The target is an ACB domain-containing protein from Coemansia: MSFVITNEELKSLHADNPANEVKVAIETAATSDDDGSKQALLAKFLAASKEVTTLTKTPSNDVKLTLYALYKQGLGATPTKPGMLDFVGKKKYEAWEGKKNLKTDEAQQQYIDQVEELKKAEKI

The starting binder is a 113-residue nanobody: EVQLVESGGGVVQPGGSLRLSCVASRIIVRSTDIAWYRQTPGNQRDWLATIDPFFFDFYADSVKGRFTVSRDNAKNTVYLQMNSLRPEDTALYYCRDSGSGYWGQGTLVTVSS

The site combines helical target residues, including Lys64, Tyr71, Val88 and Lys92, with loops around Pro18 and Leu85. The nanobody meets it with all three CDRs and part of its framework, notably Tyr37 and Trp47. Numbering is sequential along each chain, with no antibody scheme. Every structure and binding outcome here is computed rather than measured. Each variant mutates the best binder so far, the parent.

Mutating Phe54 to Arg in CDR2 has a favorable effect on predicted binding. The phenylalanine rests against target Tyr71, whereas the arginine only grazes target Asn17, Ala19, Thr53 and Tyr71. A flexible, polar chain may suit this partly polar patch, but such light contacts hardly explain the gain. This variant becomes the parent.

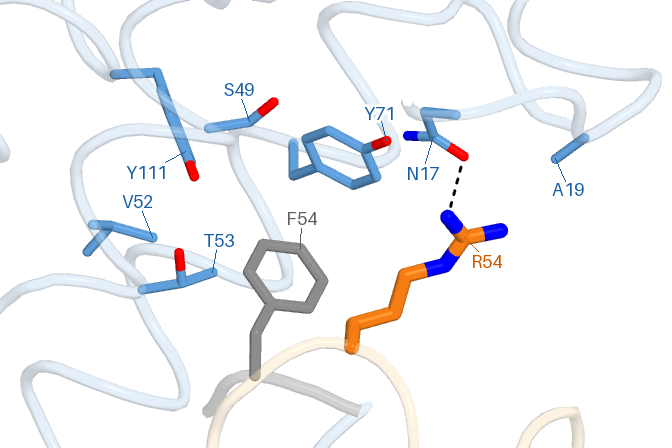
Phe54 to Arg near target Asn17, Ala19, Thr53 and Tyr71, with the old side chain gray, the new one orange and target residues blue. Throughout, dashed lines are the polar contacts of just the one model drawn; the discussion ignores those that don't recur across predictions.

Swapped into the parent, Phe56 to Trp and Ser98 to Gly sharply impair predicted binding, leaving no reliable pose. In CDR2, Phe56 sits among target Val52, Pro59, Lys64 and Leu67, while Ser98 in CDR3 hydrogen-bonds to target Asp86. Tryptophan may crowd the first site and glycine cannot keep the side-chain bond, so either could be responsible.

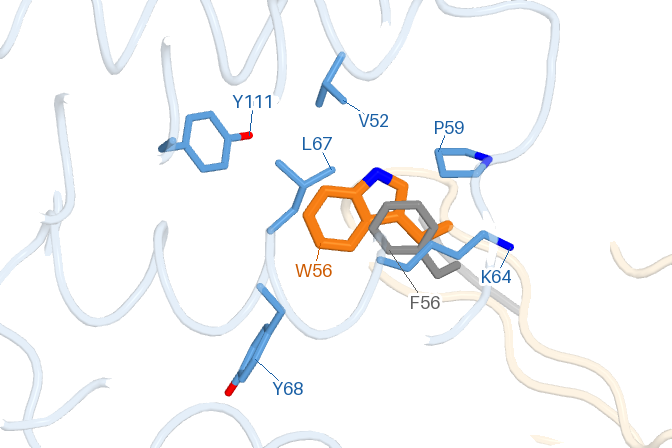
Phe56 to Trp beside target Val52, Pro59, Lys64 and Leu67.

For Phe56 to His alone, the prediction is a much poorer binder, again without a dependable pose. The polar imidazole is probably a poor match for the largely aliphatic surface that the phenyl ring covers.

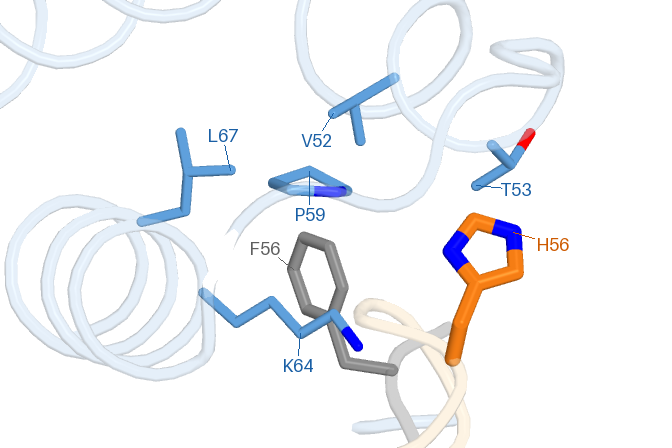
Phe56 to His among target Val52, Pro59, Lys64 and Leu67.

Against the parent, the CDR3 variant with Arg96 to Phe and Ser98 to Asn ranks lower for predicted binding. Arg96 lies against target Leu85 and Asp86, but phenylalanine keeps only Leu85. Asn98 touches Asp86 without the serine's hydrogen bond. Losing both a positive charge and a bond beside this carboxylate is a plausible cost.

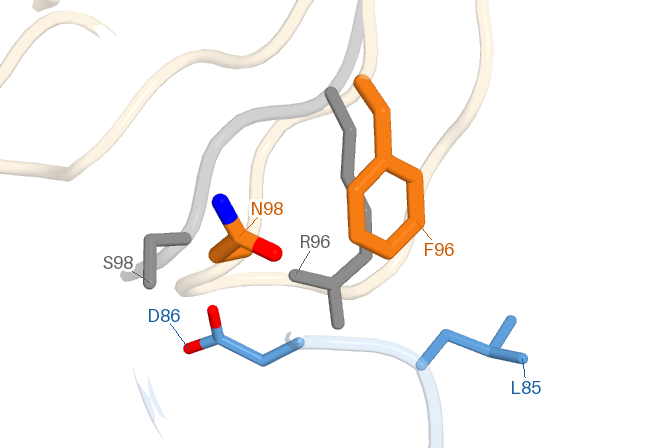
Arg96 to Phe and Ser98 to Asn, with target Leu85 and Asp86.

The combined effect of Arg54 to Tyr, Phe58 to Tyr and Tyr59 to Ile, all in CDR2, is predicted to be about neutral. The pose shifts, and Tyr54 meets target Tyr68, Tyr71 and Lys72, hydrogen-bonding to the last. Tyr58 keeps the phenylalanine's partners, target Asn61, Lys64, Leu65, Val88 and Lys92, while Ile59 gains a backbone hydrogen bond to Asn61. The new contacts bring no net advantage, so the parent stays.

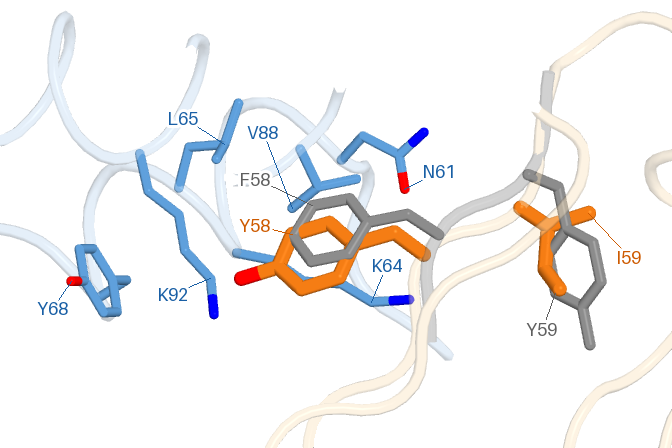
Phe58 to Tyr and Tyr59 to Ile near target Asn61, Lys64, Leu65 and Val88.

Introducing Arg54 to Ser and Phe58 to Glu greatly weakens predicted binding, and no convincing pose emerges. Despite the nearby target lysines, glutamate would put a charge against target Leu65 and Val88 where a ring had been. That seems costly, though the shortened residue 54 may contribute.

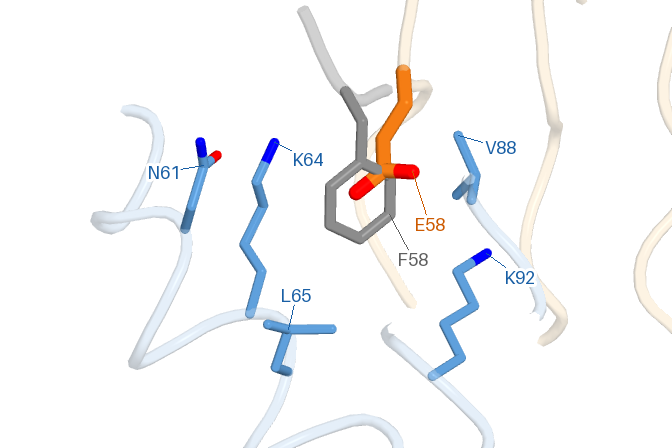
Phe58 to Glu beside target Lys64, Leu65, Val88 and Lys92.

Thr50 to Val in CDR2 with Arg96 to Tyr gives a poorer binder in the model. The pose moves, and neither new residue holds a steady contact, so Thr50's packing on target Val88 and Arg96's on target Leu85 and Asp86 both disappear. Extra hydrophobicity does not help here.

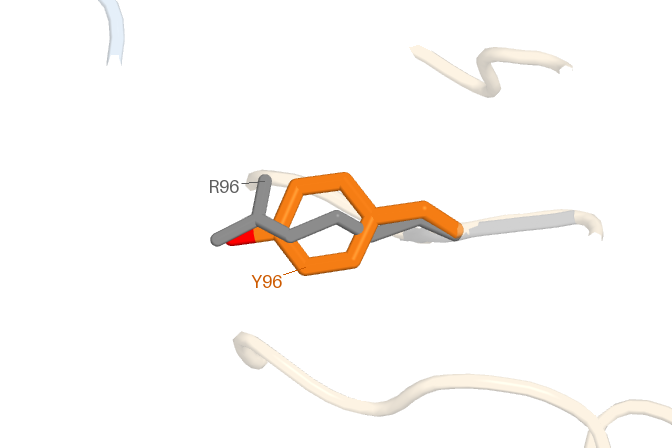
Arg96 to Tyr, with the old binder laid onto the new pose and no target residue close enough to draw.

Compared with the parent, Ser31 to Ile with Ser98 to His ranks higher for predicted binding. In CDR1, Ser31 has no steady contact in the parent, whereas isoleucine finds nonpolar partners in target Pro18 and Ala19. His98 preserves the hydrogen bond to target Asp86 and adds packing against it. Elsewhere, binder Asp57 gains a salt bridge to target Lys64, and binder Arg96 trades packing on target Leu85 for a hydrogen bond to the target's Met84 backbone. Either mutation could drive the gain, and both carry forward.

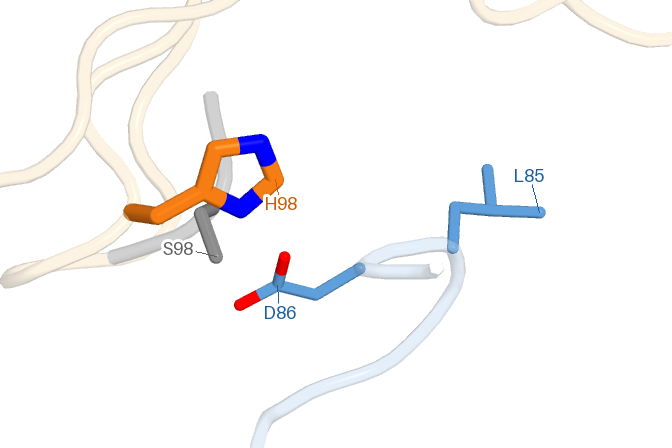
Ser98 to His beside target Leu85 and Asp86.

Together, Asp57 to Tyr in CDR2 and Arg96 to Met have a strongly detrimental effect on predicted binding. Tyr57 keeps the backbone hydrogen bond to target Lys64 but loses the salt bridge, and methionine cannot replace arginine's bond to target Met84. New polar contacts from binder Arg30 and Arg54 do not compensate.

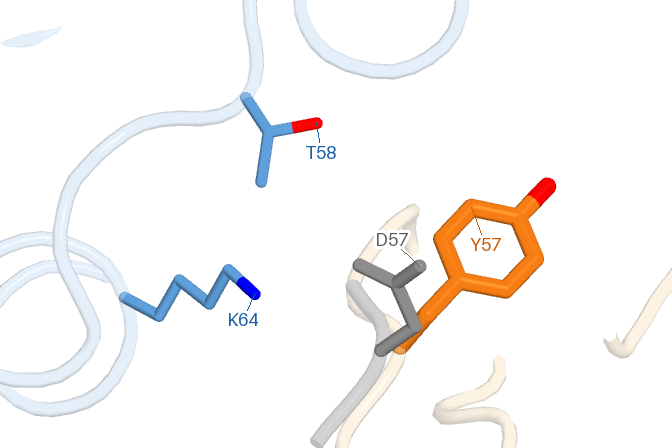
Asp57 to Tyr near target Thr58 and Lys64.

Placed in the parent, Asp52 to Gly and Phe56 to Gln severely impair modelled binding, with no trustworthy pose. Glycine removes a CDR2 salt bridge to target Lys92, while glutamine brings a polar group to the aliphatic patch around target Val52 and Leu67. Their costs cannot be separated.

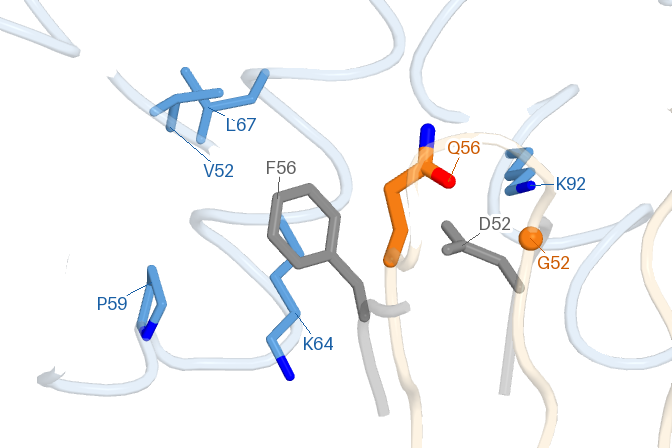
Phe56 to Gln and Asp52 to Gly, with target Val52, Lys64, Leu67 and Lys92.

With Phe56 to Ile, the computed verdict is a far weaker binder. Isoleucine touches target Lys64 and Tyr68 but gives up Val52, Pro59 and Leu67. Hydrophobicity is evidently not sufficient, and the branched shape may fit badly.

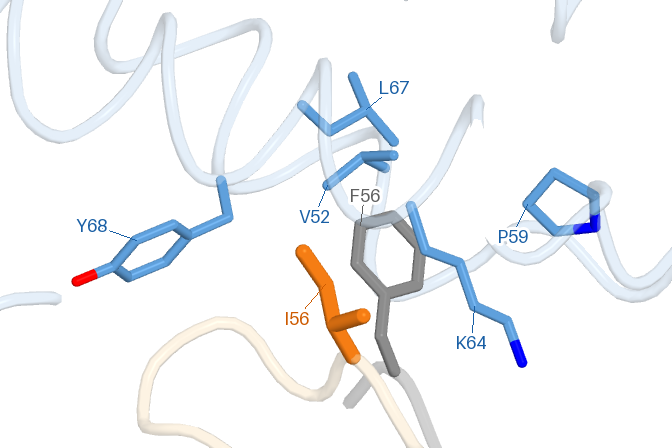
Phe56 to Ile among target Val52, Lys64, Leu67 and Tyr68.

Set against the parent, His98 to Tyr ranks far lower for predicted binding. Tyrosine still leans on target Asp86 but makes no hydrogen bond, presumably because its hydroxyl is out of position. This single mutation suggests that the bond, which serine and histidine both make, matters more than a ring.

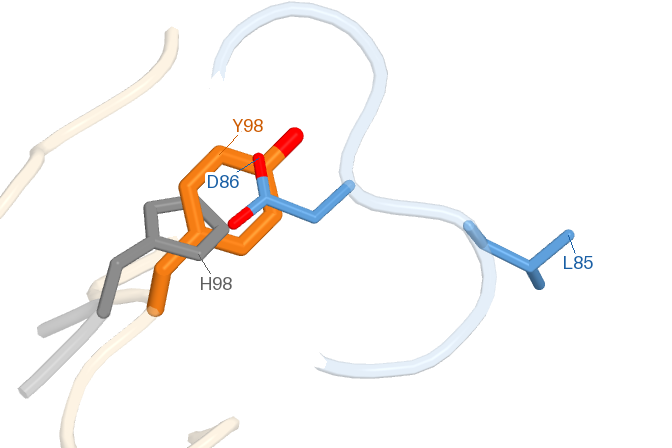
His98 to Tyr beside target Leu85 and Asp86.

The predicted effect of Asp33 to Asn and Arg54 to Gln is severely detrimental, and the pose becomes uncertain. Asparagine removes the charge that CDR1 offers target Lys92. In this parent, Arg54 also packs against target Ser49 and Val52 and hydrogen-bonds to the Ser49 backbone, which the shorter glutamine may not reach.

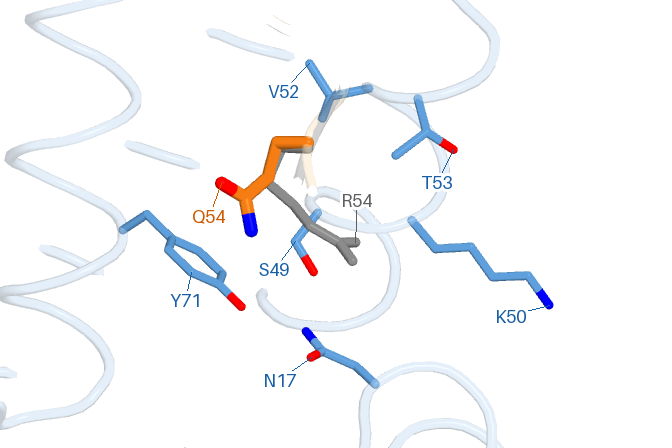
Arg54 to Gln, laid onto the earlier pose, near target Asn17, Ser49, Val52 and Tyr71.

Swapping in Ile28 to Asp, Phe55 to Leu and Asp57 to Ile boosts predicted binding. In CDR1, Asp28 just brushes target Pro18, where isoleucine had no steady contact. In CDR2, Leu55 keeps the contact with target Thr53, and Ile57 keeps the backbone bond to target Lys64 without the salt bridge. The contacts do not explain the gain, but that bridge appears dispensable. All three mutations pass into the new parent.

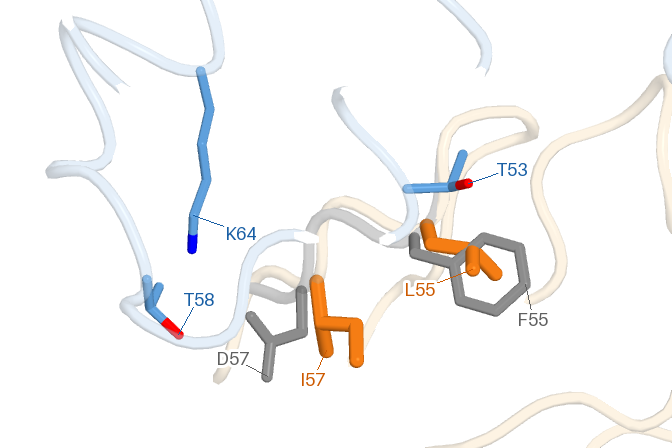
Asp57 to Ile and Phe55 to Leu near target Thr53, Thr58 and Lys64.

Arg30 to Lys in CDR1 yields a weaker predicted binder. Both residues lie against target Pro18, but only arginine hydrogen-bonds to the backbone of target Ala15. With the charge conserved, the guanidinium's reach and geometry are the likely difference.

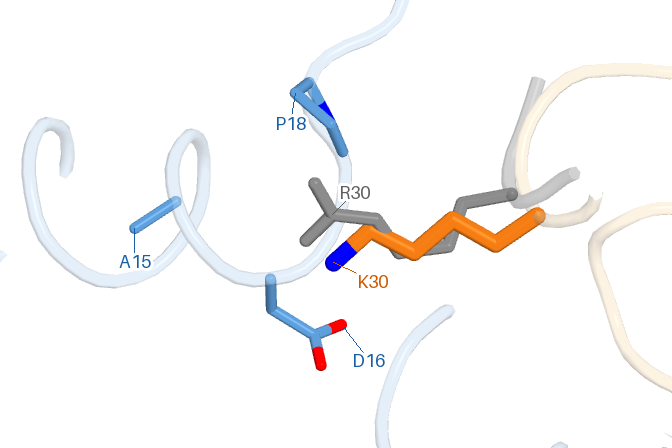
Arg30 to Lys beside target Ala15, Asp16 and Pro18.

Benchmarked against the parent, Phe56 to Ala ranks about equally for predicted binding. Alanine touches only target Lys64, so the ring's contacts with target Val52, Pro59 and Leu67 go at little apparent cost. Perhaps an ill-fitting side chain is worse here than a vacancy, although the earlier substitutions were made in different parents. Phe56 is retained.

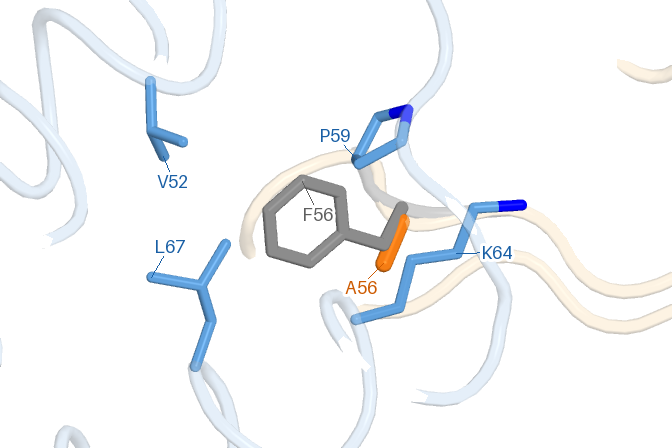
Phe56 to Ala among target Val52, Pro59, Lys64 and Leu67.

Combining Asp33 to Ser, Asp52 to Asn and Phe58 to Ile has a very unfavorable predicted effect, leaving no credible pose. Both carboxylates facing target Lys92 vanish, along with the ring spanning target Asn61, Lys64, Leu65 and Val88. Charge and packing change together, so the blame is unresolved.

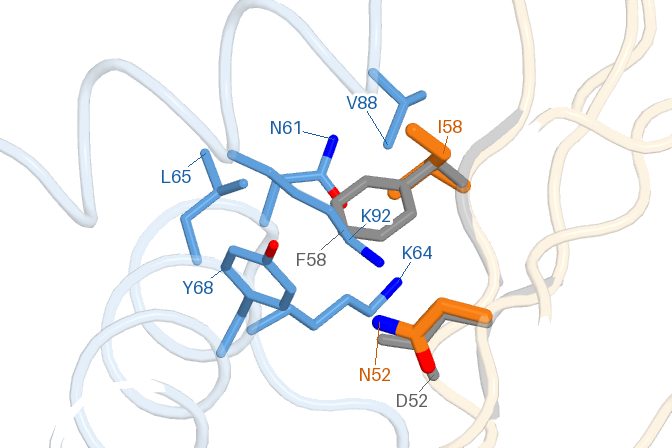
Phe58 to Ile and Asp52 to Asn, laid onto the earlier pose, with target Lys64, Leu65, Val88 and Lys92.

Introduced into the parent, Arg30 to His greatly impairs predicted binding. Histidine touches target Ala15 but loses the backbone bond and the contact with target Pro18. Binder Ile31 also loses target Ala19, and binder His98 its bond to target Asp86. This wider loosening may be why it fares worse than lysine.

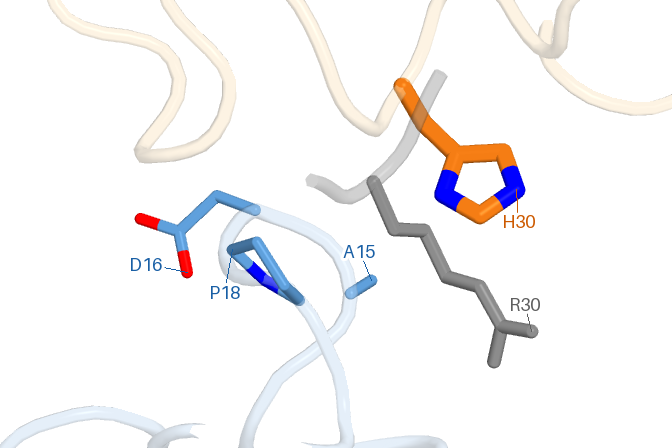
Arg30 to His beside target Ala15, Asp16 and Pro18.

The best design carries Ile28 to Asp, Ser31 to Ile, Phe54 to Arg, Phe55 to Leu, Asp57 to Ile and Ser98 to His. Its predicted binding is far better than the starting nanobody's, with a confidently modelled interface.

Its sequence is: EVQLVESGGGVVQPGGSLRLSCVASRIDVRITDIAWYRQTPGNQRDWLATIDPRLFIFYADSVKGRFTVSRDNAKNTVYLQMNSLRPEDTALYYCRDHGSGYWGQGTLVTVSS

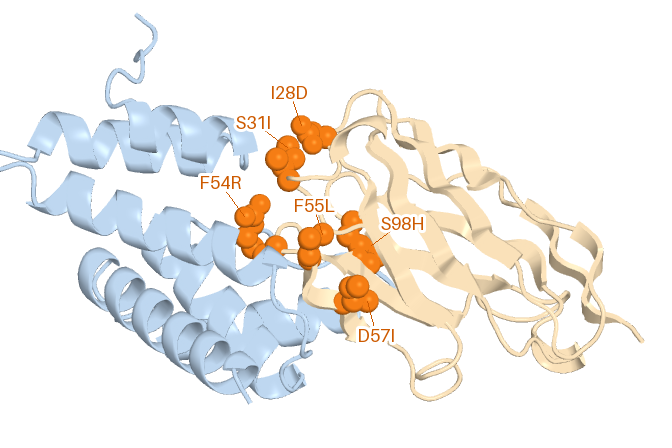
The final complex, target pale blue and binder pale orange, with side chains that differ from the start as orange spheres.

For this target, the predictions favor well-placed hydrogen bonds around a nonpolar center. Single mutations support binder Arg30 reaching the target's Ala15 backbone, binder His98 bonding to target Asp86, and arginine over phenylalanine at binder position 54, near target Ser49. Combined mutations suggest keeping binder Asp33 and Asp52 against target Lys92, Arg96 beside target Met84, an aromatic at 58 over target Leu65 and Val88, and Ile31 against target Pro18. The framework's Tyr37 and Trp47 hold target Leu85, Phe87 and Val88, but are untested. Binder position 56 favors phenylalanine and tolerates alanine, while 57 bonds through its backbone and need not be acidic. The predictions argue against polar or branched side chains at 56, neutralizing the acids facing target Lys92, and replacements at 30 or 98 that forfeit the hydrogen bond.